Researcher: The target is a nucleotidyltransferase family protein from Hyphomicrobiales.

Target sequence: MSKTDVMERLRQDQRDLRSRGVVSAALFGSVARGDAGPESDIDIVVRLDERRVPKGLGFFGFLDDLQQDLGRMLGRSVDVIPEPRPGSRLEREIAKDRSVVF

Starting nanobody, numbered sequentially: QVQLVESGGGSVQAGGSLRLSCAASGYISRTFIMGWFRQAPGKEREGVAALIWGTGWTYYADSVKGRFTVSLDNAKNTVYLQMNSLKPEDTALYYCAAGTYRNLRFASGPNAEYWGQGTQVTVSA

This is the structural model for those sequences.
């Protein structure tokens, strides 16, 4: 599945994702760079509405559910991460190949 | 492939502080979550605190929020748990764990991909 195909499918599901508390989504990693193989994970960074997601340790169940649902929708292994804090190492890494979906 | 080594456990009186360390070795490219679990005698293992590697985000169980702080030293691949205002109820064997969100769903019990051997924390009244 190409970068363009992934972005189109995520945009088609945008309303549902927003209803679950996803404010924005972007691709990063090998799919975003265009160098993914058939077995590559799809790396997705999401900004979440803190009012709509569980607080504390229950948050990991929410992320797992979202990750599994996106994996089923896309037919591929998906890694979902919440938007890193400003100045963090991962924020800088993602900035190198970020492709905004919505 | 990932090895986790805890340290810093010990005995302390109520109100005291301890800092636990969890040094990770090996390649952690697939593991995004590191966290702490604890198990008291006769109880089920429970989640304490966790962080998502590289993001700067940290998360806590309600029972420790405001008293415990988890942090990451990226240069040393080491996660710390600073425990302040300790209570006798915090007495437990503390485990460092690493894995995916599914592995570390703190409501579903200990299913982490990687575990340390545990370090004992004892808080006396």
């Amino acid at each position: 599945m190409s970068k363009t195909d992934v972005m189109e499918r995520l945009r088609q599901d945008q309303r549902d994702l927003r209803s679950r508390g996803v404010v924005s989504a972007a691709l990063f990693g090998s799919v975003a760079r265009g160098d993914a193989g058939p077995e590559s994970d799809i790396d997705i960074v999401v900004r979440l509405d803190e009012r709509r997601v569980p607080k504390g340790l229950g948050f990991f169940g929410f992320l797992d559910d979202l990750q599994q649902d996106l994996g089923r929708m896309l037919g591929r292994s998906v890694d979902v991460i919440p938007e890193p804090r400003p100045g963090s190492r991962l924020e800088r890494e993602i900035a190198k190949d970020r492709s905004v979906v919505f | 492939q990932v090895q986790l080594v805890e340290s810093g456990g010990g005995s302390v009186q109520a109100g005291g502080s301890l800092r636990l360390s969890c040094a990770a070795s090996g390649y952690i490219s697939r593991t995004f979550i590191m966290g702490w679990f604890r198990q008291a005698p006769g109880k089920e293992r429970e989640g304490v605190a966790a962080l998502i590697w590289g993001t700067g985000w940290t998360y806590y169980a309600d029972s420790v929020k405001g008293r415990f702080t988890v942090s990451l030293d990226n240069a040393k691949n080491t996660v710390y748990l600073q425990m302040n205002s300790l209570k006798p109820e915090d007495t437990a064997l503390y485990y460092c764990a690493a894995g995916t969100y599914r592995n570390l769903r703190f409501a579903s019990g200990p299913n982490a991909e990687y575990w340390g051997q545990g370090t004992q924390v004892t808080v006396s009244a």

Modeller: All structures and binding outcomes here are computed predictions rather than measurements.

Researcher: The binder's Trp57, in CDR2, lies against the target's Arg85 and hydrogen-bonds to the Glu83 backbone. How does Trp57Glu rank against the starting design?

Modeller: Far below it in predicted binding. Glutamate forms a salt bridge with Arg85, but the Glu83 bond goes, as do backbone bonds from the binder's Gly54 and Thr55. The large ring probably braces CDR2 in a way that a charge pair cannot.

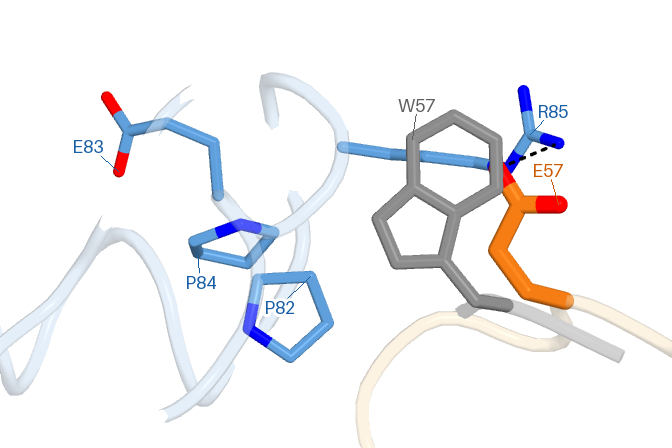
Trp57Glu beside target residues Pro82 to Arg85, with the old side chain gray, the new one orange and the target blue. These views use one predicted model apiece and draw its polar contacts as dashes; the discussion ignores those that don't recur across predictions.

Researcher: Next door, the binder's Gly56 grazes the target's Arg85 and Ser88. Does Gly56Ser gain or lose affinity?

Modeller: It is predicted to lose affinity. Serine rests against Arg85 and bonds to it through its backbone, but the binder's Arg102 lets go of the target's Asp64 and Gln68. Glycine's flexibility may suit this turn, so it stays.

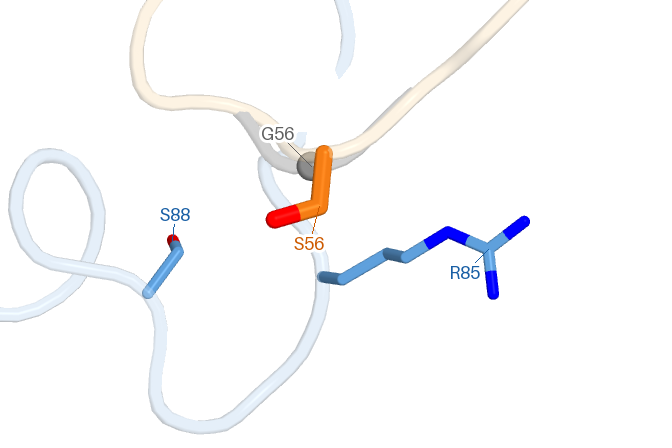
Gly56Ser with the target's Arg85 and Ser88.

Researcher: That Arg102, in CDR3, makes a salt bridge with Asp64 and a hydrogen bond to Gln68. Up, down or flat for Arg102Lys?

Modeller: Flat, as modelled. Lysine only brushes Asp64, so those links appear dispensable. The parent is unchanged.

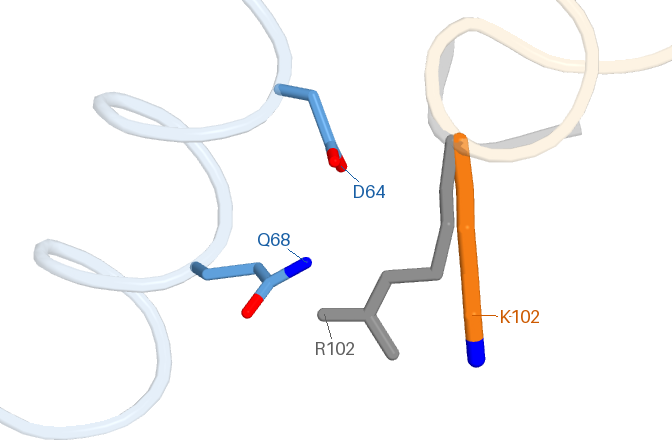
Arg102Lys with the target's Asp64 and Gln68.

Researcher: Ile52 in CDR2 sits against the target's Phe60 and Pro82. Is the binder weaker or stronger with Ile52Val?

Modeller: Much weaker, by prediction. Valine loses Pro82 and hardly reaches Phe60, and the binder's Gly54 loses its backbone bond to the target's Leu90. Removing one carbon probably leaves a gap in a snug hydrophobic contact.

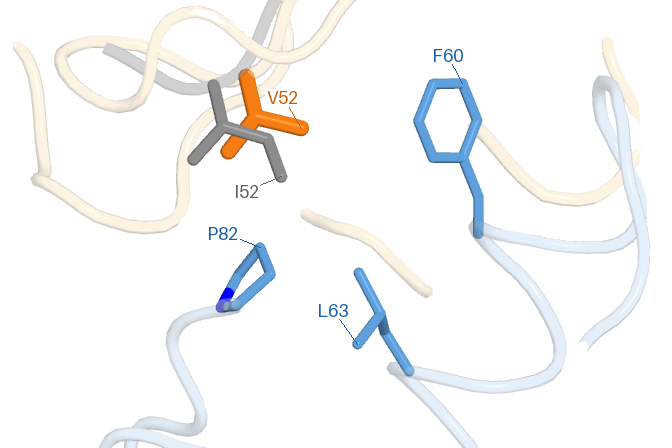
Ile52Val with the target's Phe60, Leu63 and Pro82.

Researcher: Leu104 in CDR3 just skims the target's Phe60. What is the effect of Leu104Arg?

Modeller: Neutral, in the prediction. Arginine finds no lasting partner, and leucine apparently contributes little in this pose. The mutation is not kept.

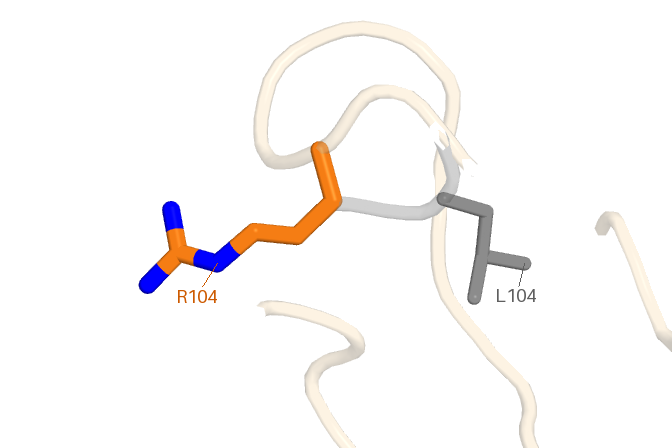
Leu104Arg, with the old binder laid onto the new pose and no target residue near enough to draw.

Researcher: Tyr101 in CDR3 contacts the target's Leu63, Asp64 and Gln67 and hydrogen-bonds to the Val80 backbone. Does Tyr101Gln improve, impair or maintain binding?

Modeller: It is expected to improve binding, and this design becomes the parent. Glutamine keeps only Leu63, and the binder's Arg102 leaves Asp64 and Gln68, so the contacts don't explain the gain. A slimmer side chain may let CDR3 settle more comfortably.

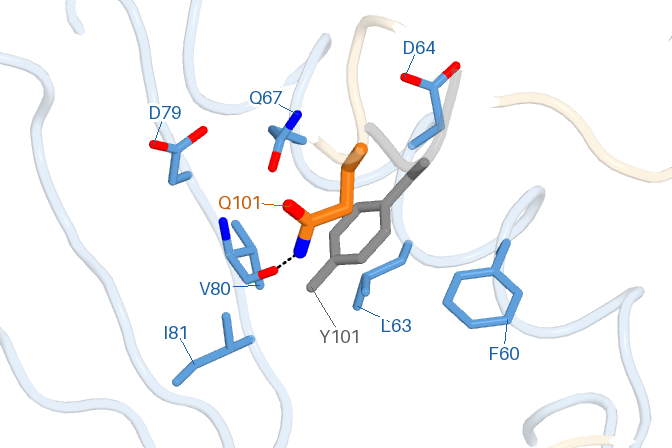
Tyr101Gln with the target's Leu63, Asp64, Gln67 and Val80.

Researcher: In this parent, the binder's Arg102 hydrogen-bonds to the backbone of the target's Val78. Where does Arg102Thr rank?

Modeller: About level with the parent in predicted binding, so arginine stays. Threonine makes only glancing contact with the target's Asp64 and Gln67, which suggests that neither length nor charge is essential here.

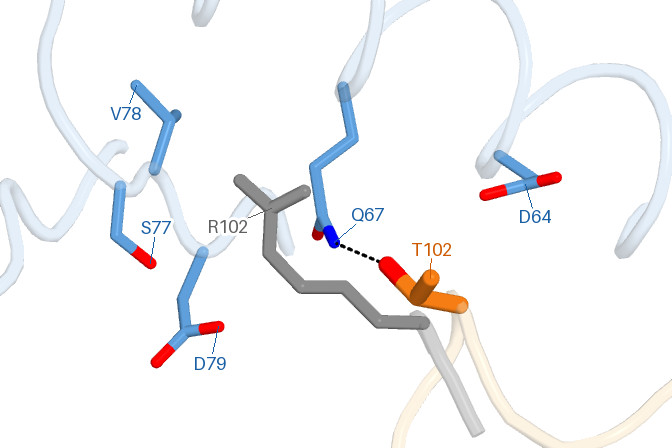
Arg102Thr with the target's Asp64, Gln67 and Val78.

Researcher: Tyr59 in CDR2 leans on the target's Phe59 and Phe60. Is affinity gained or lost with Tyr59Asp?

Modeller: The prediction is a loss. Aspartate bonds to the backbone of the target's Gly56 and still touches Phe60, but gives up Phe59. A small charged group is probably poor cover for two aromatic rings.

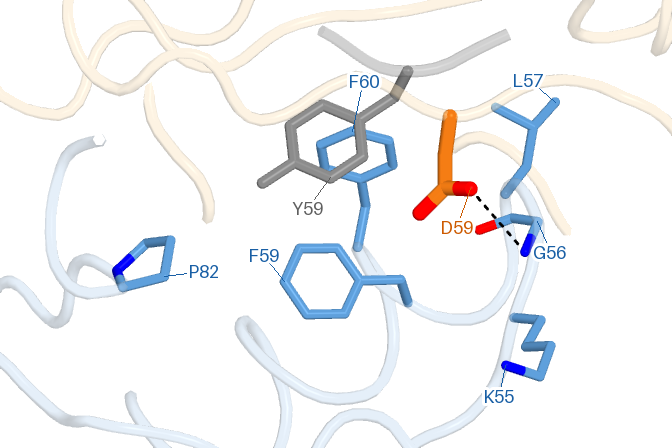
Tyr59Asp with the target's Gly56, Phe59 and Phe60.

Researcher: The binder's Gln101 rests on the target's Leu63. Does Gln101Arg send binding up, down or leave it flat?

Modeller: Computed binding is flat. Arginine forms salt bridges with the target's Asp43 and Asp79, and its backbone bonds to Gln67. The cost of stripping water from those charges may cancel the benefit. Glutamine remains.

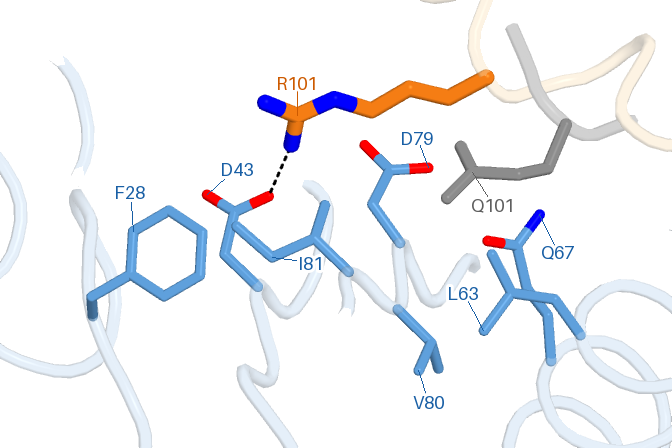
Gln101Arg with the target's Asp43, Leu63, Gln67 and Asp79.

Researcher: Ala50 in CDR2 touches the target's Phe60. Weaker or stronger with Ala50Tyr?

Modeller: Predicted binding is far weaker. Tyrosine reaches the target's Leu57 as well as Phe60, but the binder's Phe106 loses Phe60, and its Gly54 loses a bond to the target's Ser88. The ring likely crowds a space that alanine already fits.

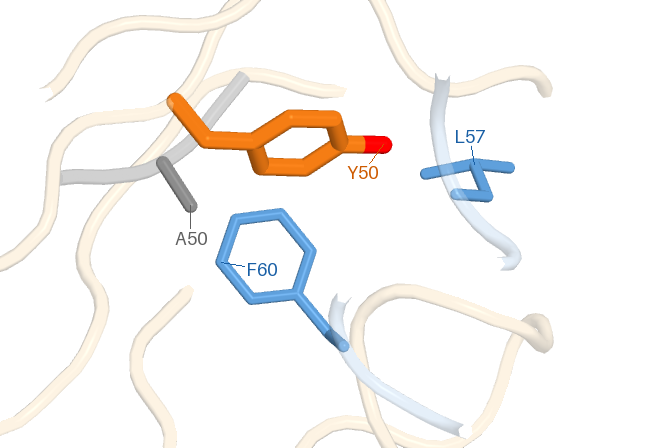
Ala50Tyr with the target's Leu57 and Phe60.

Researcher: Arg30 in CDR1 contacts the target's Phe28 and Leu90, pairs with Asp43 and sits near the like-charged Arg33. What does Arg30Lys do?

Modeller: Neutral is the prediction. Lysine keeps Phe28 and stays near Arg33 while dropping Asp43 and Leu90, so those two contacts seem to matter little. The parent stands.

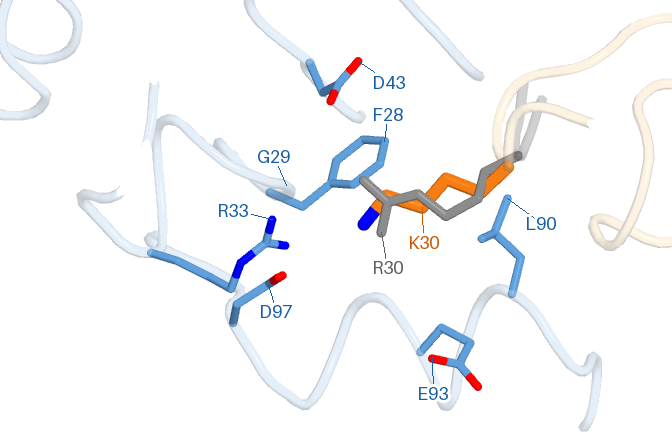
Arg30Lys with the target's Phe28, Arg33, Asp43 and Leu90.

Researcher: Back at the binder's Arg102, with its bond to the target's Val78 backbone, what is your estimate for Arg102His?

Modeller: It likely maintains binding, going by the models, and is not carried forward. Histidine keeps that bond and adds others to the target's Ser77 and Asp79. With lysine and threonine also tolerated, this position looks permissive.

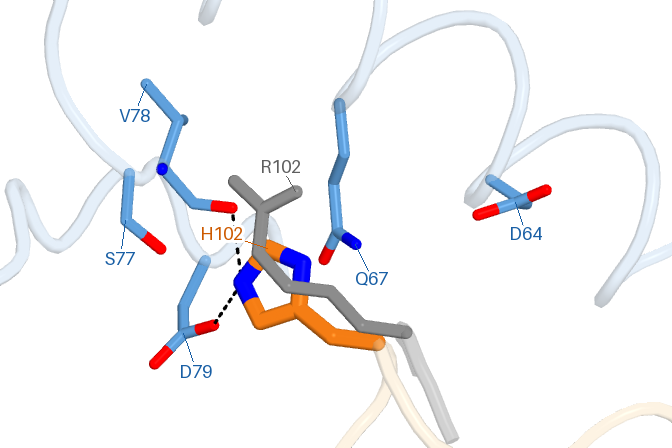
Arg102His with the target's Ser77, Val78 and Asp79.

Researcher: Arg105 in CDR3 starts out paired with the target's Asp64 and Asp65, but has no persistent contact in this parent. How does Arg105Asn rank?

Modeller: Roughly level in predicted binding. Asparagine finds no partner either, which probably explains the indifference. Arginine is retained.

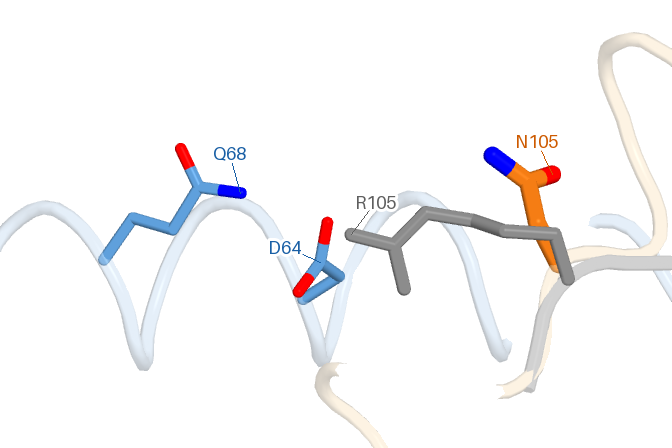
Arg105Asn with the target's Asp64 and Gln68.

Researcher: Returning to the binder's Tyr59, against the target's Phe59 and Phe60, does Tyr59Ser gain or lose affinity?

Modeller: It loses predicted affinity. Serine touches the target's Leu57 and Phe60 but misses Phe59. Since uncharged serine and charged aspartate both fall short, the missing ring is the likely common cause.

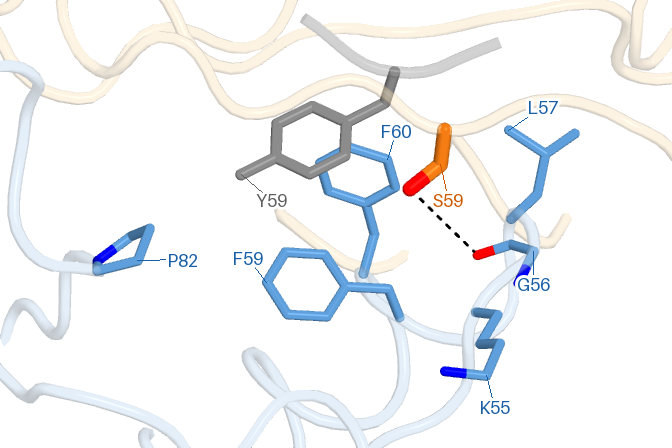
Tyr59Ser with the target's Leu57, Phe59 and Phe60.

Researcher: The binder's Trp57 now lies on the target's Pro82 and Arg85, still bonded to the Glu83 backbone. Up, down or flat with Trp57Tyr?

Modeller: Down, as modelled. Tyrosine keeps those contacts and adds the target's Pro84, but the backbone bond between the binder's Gly54 and the target's Leu90 disappears, as it does with glutamate. Tryptophan's larger ring may be what holds CDR2 in place.

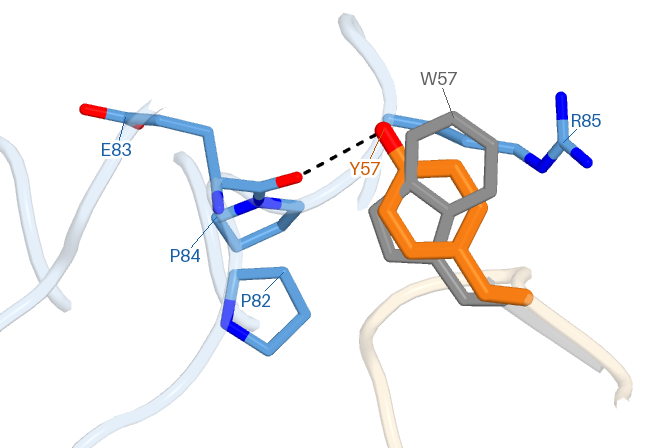
Trp57Tyr beside target residues Pro82 to Arg85.

Researcher: Ala107 in CDR3 has no regular contact with the target. Is the binder weaker or stronger with Ala107Met?

Modeller: Stronger, by prediction, so this design becomes the parent. Methionine reaches the target's Leu57 and Phe60, and its long, flexible side chain probably covers hydrophobic surface that alanine cannot. The pose also adjusts: the binder's Gln101 engages the target's Gln67 and Asp79, and its Arg30 moves away from the target's Arg33.

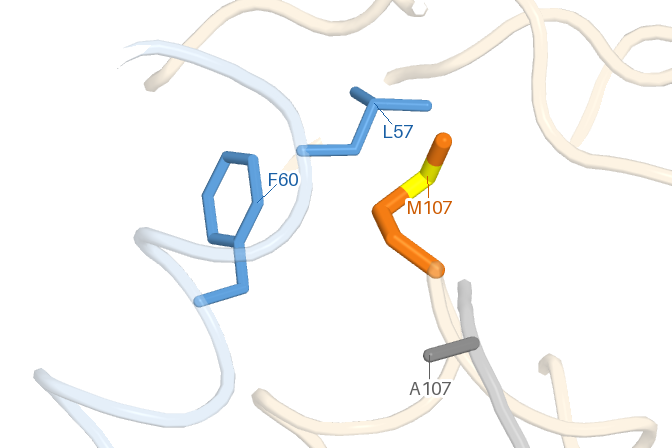
Ala107Met with the target's Leu57 and Phe60, the old binder laid onto the new pose.

Researcher: Which design is best overall?

Modeller: The one carrying Tyr101Gln and Ala107Met. It is predicted to bind far better than the starting design, with a confidently modelled interface.

Final sequence: QVQLVESGGGSVQAGGSLRLSCAASGYISRTFIMGWFRQAPGKEREGVAALIWGTGWTYYADSVKGRFTVSLDNAKNTVYLQMNSLKPEDTALYYCAAGTQRNLRFMSGPNAEYWGQGTQVTVSA

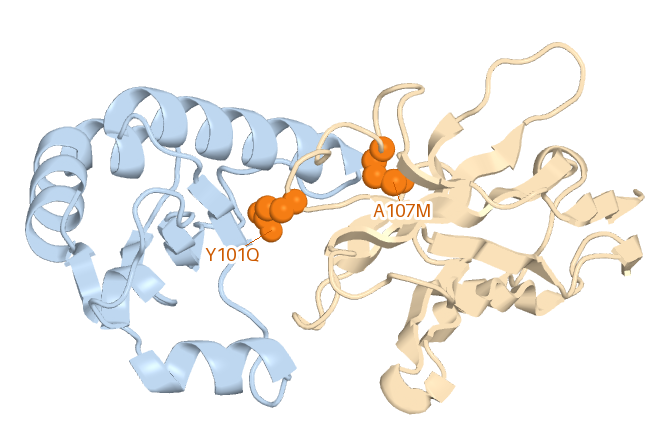
The final complex, with the target pale blue, the binder pale orange and the mutated side chains as orange spheres.

Researcher: What does this target want from a binder?

Modeller: The predictions favor close hydrophobic packing around the target's helical Phe60 and its neighbors Leu57 and Phe59. On the binder, that means a small residue at 50, isoleucine's full reach at 52, an aromatic ring at 59 and a long nonpolar side chain such as methionine at 107. Along the target's Pro82 to Leu90 stretch, they favor Trp57 and Gly56, with backbone hydrogen bonds from Gly54 and Thr55.

At binder position 101, glutamine is preferred to tyrosine, and arginine does about as well as glutamine. Positions 30, 102, 104 and 105 tolerate the mutations tried, although Leu104 and Arg105 engage the helix around the target's Asp64 in the final pose, where that tolerance is untested.

The predictions argue against crowding position 50, shrinking 52, 57 or 59, and trading a well-fitted ring for a salt bridge or hydrogen bond.